The surface this nanobody covers lies on the PH domain of bovine growth factor receptor-bound protein 14. It spans several strands, nearby loops and a short helical stretch, and mixes aromatic and aliphatic side chains with basic ones.

Target sequence: YPEIHGFLHAKEQGKKSWKKIYFLLRRSGLYFSTKGTSKEPRHLQFFSEFGNSDIYVSLAGKKKHGAPTNYGFCFKPNKAGGPRDLKMLCAEEEQSRTCWVTAIRLLKY

Starting nanobody: EVQLVESGGGVVQPGGSLRLSCAASGFTLSRNNMYWYRQAAGIERELIASILVGGLISYVDSVKGRFTISRDNSENTMYLQMNSLRAEDTGLYYCAKPKWDGGSFDFYNSDDDFVWGQGTLVTVSS

Every structure and every effect on binding here comes from computation, not experiment. Numbering runs sequentially along each chain rather than by an antibody scheme. Mutations are always in the binder, and each mutant is compared with the baseline, the best design so far.

F107T and Y108A remove neighbouring aromatic rings from CDR3. The starting design has no reliable pose, so the old contacts are unknown. Scoring the pair suggests far better binding to the target. T107 rests against target T34, while A108 makes no lasting contact. One or both rings may have kept the loop from settling, though their effects cannot be separated. This mutant becomes the baseline.

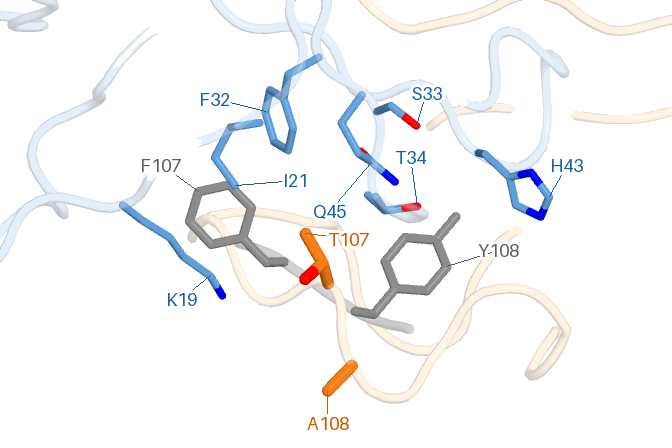
F107T and Y108A, with old side chains gray, new ones orange, and target residues including F32, T34 and H43 blue. Throughout, dashed lines are the polar contacts of just the one model drawn; a bond that most other predictions lack is treated as absent in the text.

V53Y enlarges a CDR2 valine that lies against target F46. Of the two, the baseline and the V53Y mutant, the better predicted binder is the baseline. The tyrosine still meets F46 and finds no further partner, so its ring probably adds bulk where a small side chain already fits.

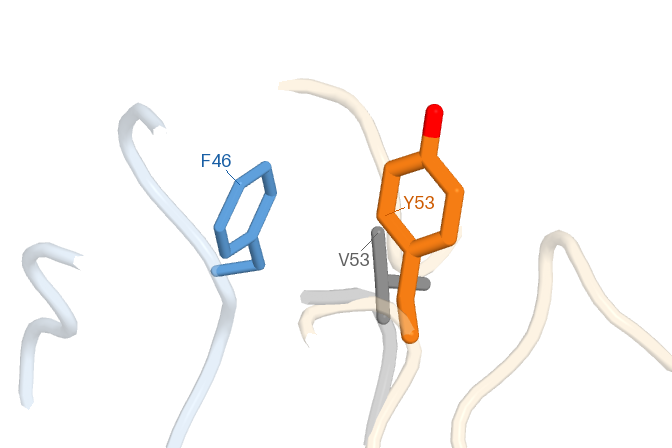
V53Y beside target F46.

N33I, D101T and F105W come together. In CDR1, N33 hydrogen-bonds to the backbone of target L44. In CDR3, D101 grazes target Q45, while F105 lies against target A10, E12, I21, F32 and F47 and bonds through its backbone to K19. Should these mutations be adopted, the target is expected to be held far more weakly. No dependable pose emerges. Isoleucine cannot replace the asparagine's hydrogen bond, and tryptophan may overfill the phenylalanine's site; either could be responsible.

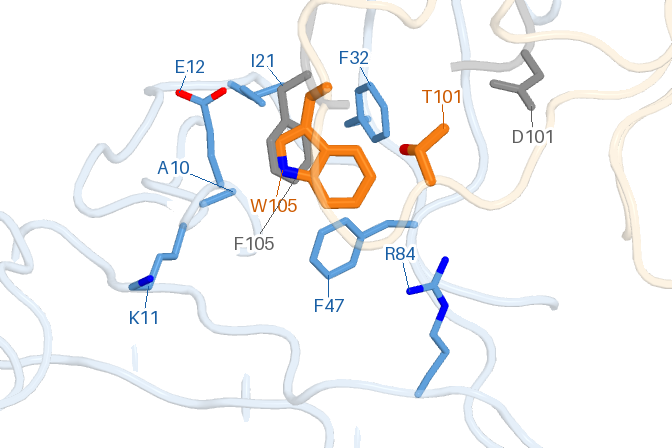
F105W and D101T, with target residues including A10, E12, I21 and F32.

The next mutant carries G54K, S58I and D106Y. In CDR2, the G54 backbone hydrogen-bonds to target Y31 and S58 sits against target P41; in CDR3, D106 skims target K19 and T34. With these mutations, interaction is predicted to be strongly disfavoured, and the binder's placement becomes uncertain. Lysine may not suit the backbone shape or tight space that glycine allows, but its effect is not isolated.

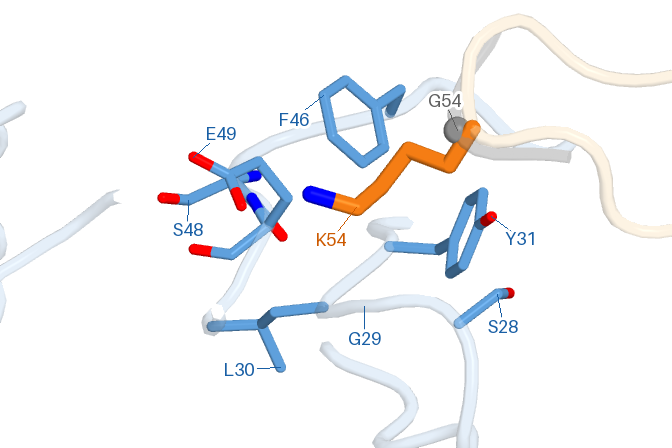
G54K overlaid on the baseline pose, near target S28, Y31 and F46.

V53I adds a single carbon to the side chain touching target F46. The model suggests that this leaves affinity lower than before. I53 keeps the F46 contact, and binder framework residue L47 now reaches target P41, so the contacts do not explain the loss. Taken with V53Y, the result suggests that this position dislikes growing beyond valine.

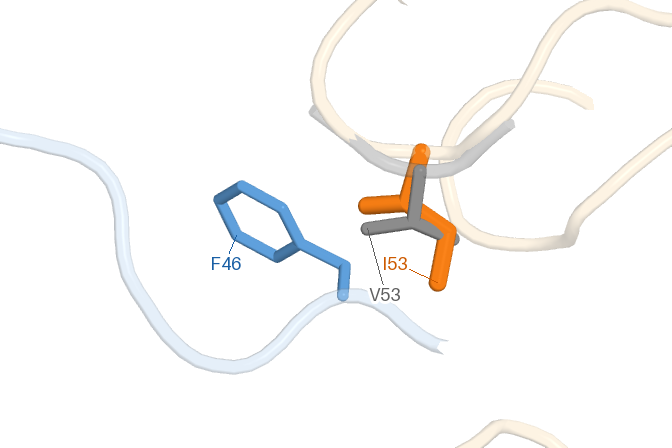
V53I next to target F46.

G54I, G55L and F105H alter two loops. G54 supplies its backbone bond to target Y31, G55 brushes target S28 and Y31, and F105 covers the patch around target I21 and F32. Scoring this mutant suggests far poorer binding, with no trustworthy pose. Branched side chains could strain the glycine turn of CDR2, and the smaller, more polar histidine could cover the patch less well.

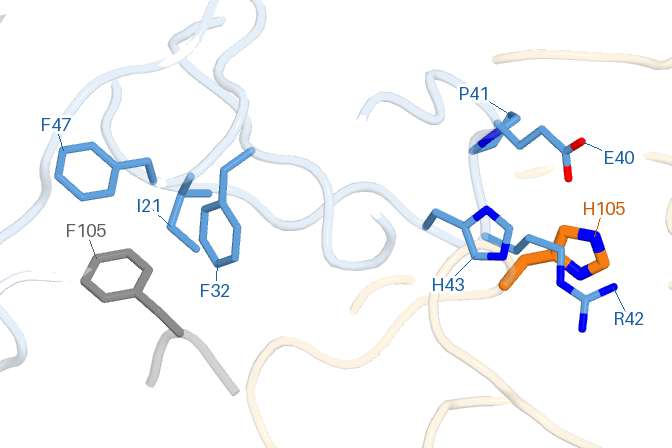
F105H overlaid on the baseline pose, with target residues including I21, F32 and F47.

L52A shortens a CDR2 leucine nestled against target Y31 and L44. Between the baseline and this mutant, the baseline is by far the better predicted binder. The mutant has no settled placement. As a lone mutation, it points directly to position 52: alanine is probably too short to fill the hydrophobic space beside those two target residues.

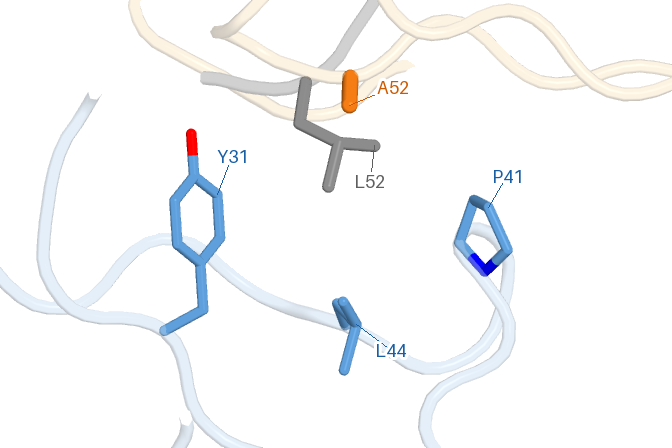
L52A with target Y31, P41 and L44.

N33F puts a ring in place of the amide that bonds to the backbone of target L44. Should it be adopted, the modelled hold on the target becomes far weaker, and no clear pose remains. Phenylalanine has no polar group to offer, so it likely leaves that backbone without a partner while also crowding it.

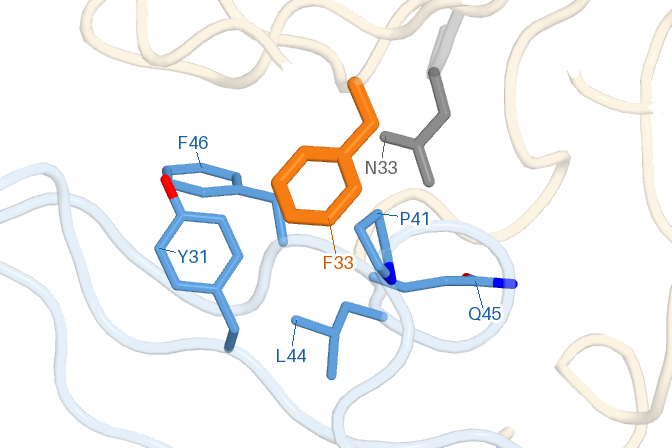
N33F with target Y31, P41, L44, Q45 and F46.

V53S, W100Y and T107Y change the valine on target F46, a CDR3 tryptophan with no persistent contact, and the threonine on target T34. In this mutant, the computed interaction is heavily disfavoured, and new contacts cannot be assigned. Serine may give up hydrophobic contact with F46, and tyrosine returns a ring to position 107, as in the starting design. Neither explanation is tested alone.

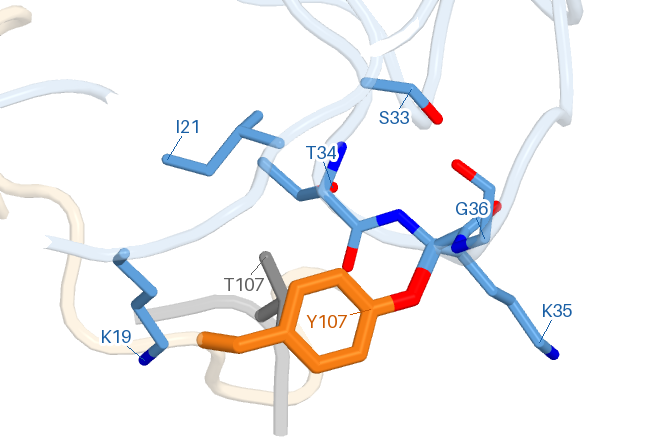
T107Y with target residues including K19, T34 and K35.

N33Y exchanges the asparagine bonded to target L44 for a ring bearing a hydroxyl. The model puts affinity far lower than before and finds no reliable pose. Tyrosine can form hydrogen bonds, but its hydroxyl lies much farther out than the amide. Both single mutants here suggest that the site needs a short polar side chain.

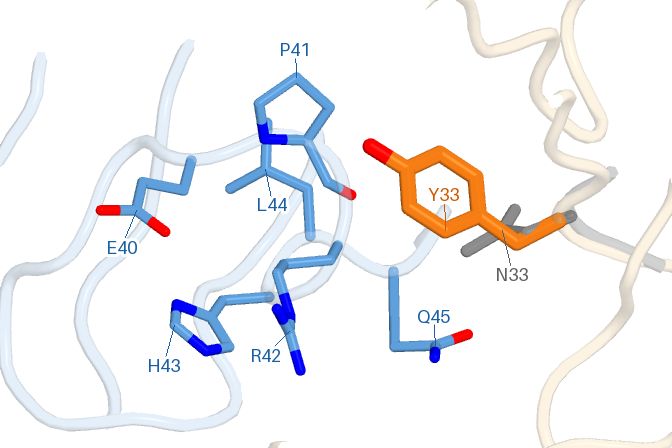
N33Y overlaid on the baseline pose, beside target residues E40 to Q45.

L56F is paired with D106I. L56, in CDR2, leans on target R26 and Y31 and makes a backbone hydrogen bond to Y31; D106 has only glancing contact with target K19 and T34. Scoring the pair suggests much poorer binding, and the complex is no longer well defined. A rigid ring might displace the CDR2 backbone, or removing an acid near a target lysine might cost more than the light contact implies.

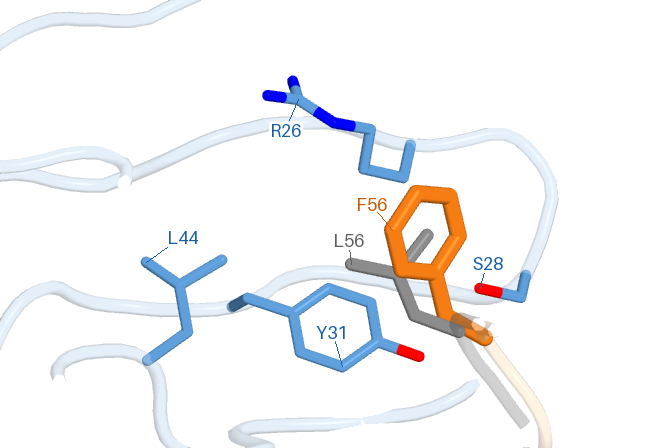
L56F overlaid on the baseline pose, with target R26, S28, Y31 and L44.

S50W and L56E both fall in CDR2, where S50 just reaches target P41 and L56 lies across target R26 and Y31. Of baseline and mutant, the predicted better binder is the baseline, by a wide margin. The mutant finds no convincing pose. Glutamate could in principle pair with R26, but it sacrifices leucine's nonpolar surface, and tryptophan may be too large beside P41.

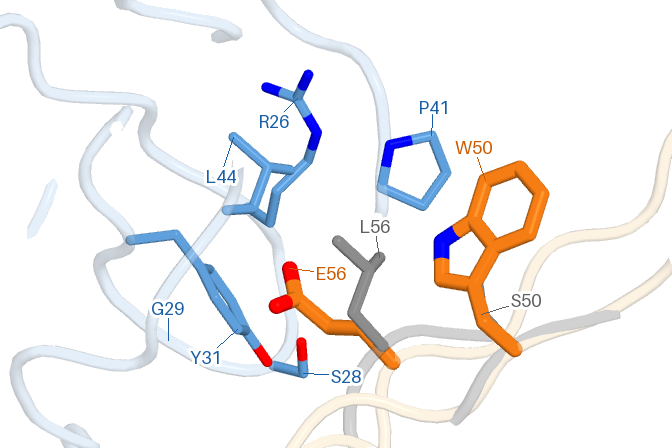
L56E and S50W overlaid on the baseline pose, near target R26, Y31 and P41.

Y35F removes the hydroxyl from a CDR1 tyrosine that rests on target P41 and R42 and hydrogen-bonds to the P41 backbone. Should it be adopted, the target is predicted to be held more tightly. F35 keeps both ring contacts without the bond, and binder L47 gains contact with P41. The hydroxyl may not have repaid the cost of shedding water, or its removal may let the surfaces fit more closely. Y35F joins the baseline.

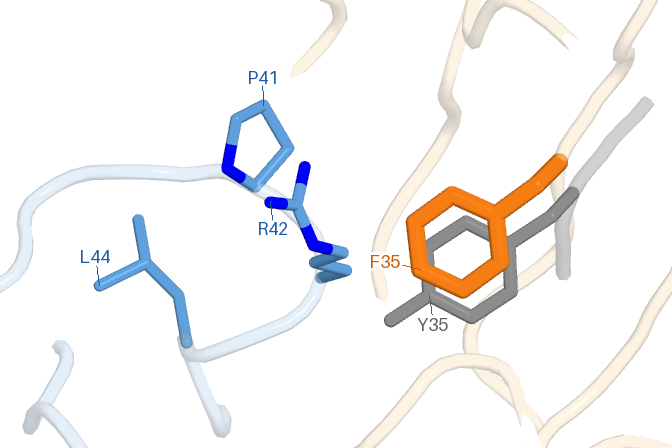
Y35F with target P41, R42 and L44.

G54Y and D101E replace the glycine bonded to target Y31 and lengthen the acid at the edge of target Q45. Under these mutations, the modelled interaction is strongly disfavoured, with no pose firm enough to read. Every mutant that replaces G54 fares badly, which fits a need for glycine, although each also carries other mutations.

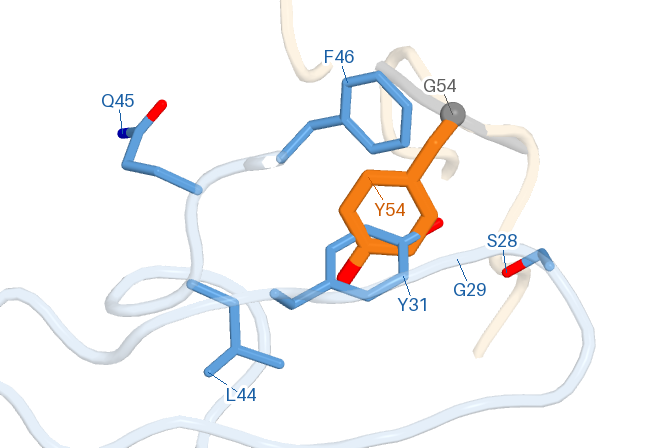
G54Y overlaid on the baseline pose, near target S28, Y31 and F46.

F35Y, G102P and N109D restore the hydroxyl beside target P41 and R42 and alter CDR3, where G102 brushes target F32 and Q45 and N109 touches and hydrogen-bonds to target T34. The model suggests that affinity stays about where it was, so the baseline is kept. Y35 regains its bond to P41, and P102 grazes Q45. D109 lies against target K35, forms salt bridges with K35 and R42, and hydrogen-bonds to H43. Binder G103 and T107 gain hydrogen bonds to target Q45 and T34, respectively. However, binder F105 loses target A10 and F47, and binder D111 loses its salt bridge with R42. A benefit in CDR3 may be offset by the return of the less favoured tyrosine.

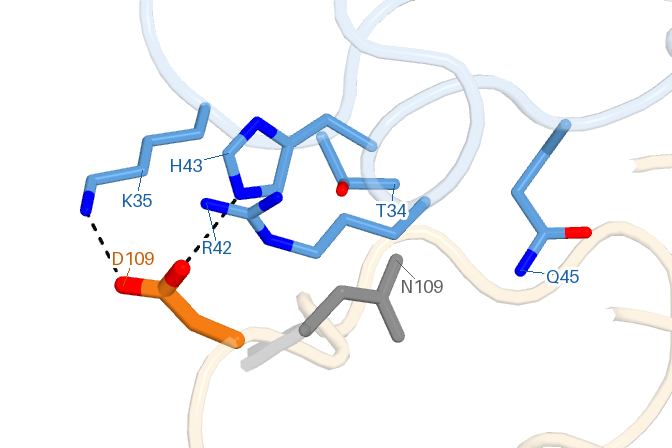
N109D with target T34, K35, R42, H43 and Q45.

W100I, G102P and N109D are combined with F35 retained. W100 has no stable contact, G102 lightly meets target F32 and Q45, and N109 bonds to target T34. Scoring this mutant suggests better binding, and all three mutations are carried forward. I100 and P102 only skim Q45, while D109 again pairs with target K35 and R42 and bonds to H43. The binder's G103 backbone bonds to Q45 and its F114 settles against R42, while F105 and D111 lose the same contacts as before. Aspartate plausibly suits this basic patch, and proline may stiffen the loop. The advantage over the previous mutant could come from F35, I100 or both.

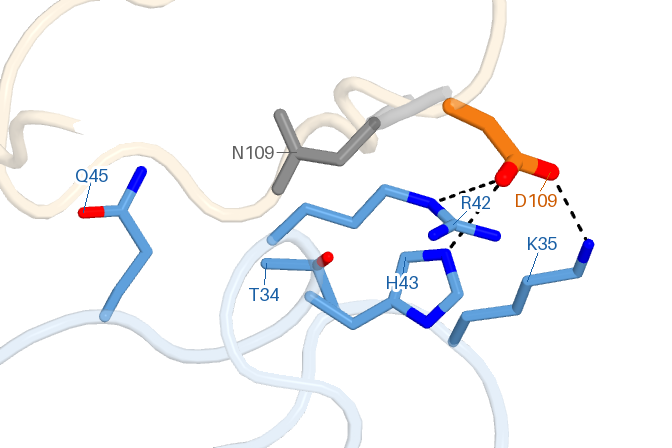
N109D in the mutant carrying W100I and G102P, with target T34, K35, R42, H43 and Q45.

The best design overall carries Y35F, W100I, G102P, F107T, Y108A and N109D, and is predicted to bind far better than the start, with a well-defined interface.

Final nanobody: EVQLVESGGGVVQPGGSLRLSCAASGFTLSRNNMFWYRQAAGIERELIASILVGGLISYVDSVKGRFTISRDNSENTMYLQMNSLRAEDTGLYYCAKPKIDPGSFDTADSDDDFVWGQGTLVTVSS

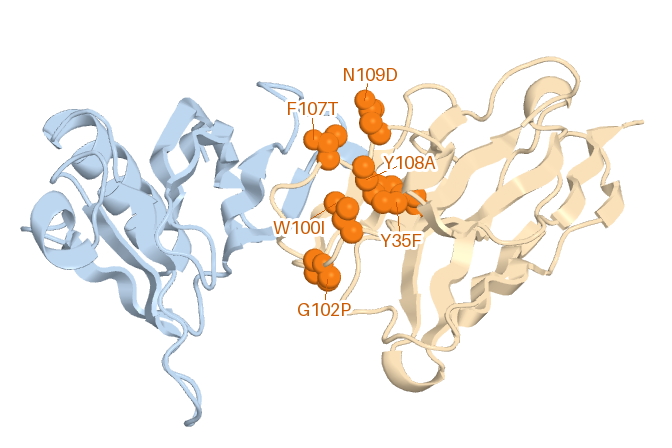
The whole final complex, with the target pale blue, the binder pale orange, and side chains that differ from the start as orange spheres.

The predictions favour a binder that engages this target with all three CDRs. In CDR1, they prefer a short polar N33 for the backbone of target L44, and F35 against target P41 and R42, with framework L47 alongside. In CDR2, they prefer closely sized aliphatic side chains: L52 on target Y31 and L44, V53 on target F46, and L56 on target R26 and Y31, with G54 kept for its backbone bond to Y31.

In CDR3, where the evidence comes from combined mutations, they favour F105 over target E12, K19, I21 and F32, a compact T107 on target T34, and an acidic D109 facing target K35, R42 and H43, supported by the binder's G103 backbone and F114. They disfavour rings at binder position 33, trimming L52 to alanine, enlarging V53 and, with less certainty, replacing G54, L56 or F105 or placing aromatic residues at 107 and 108.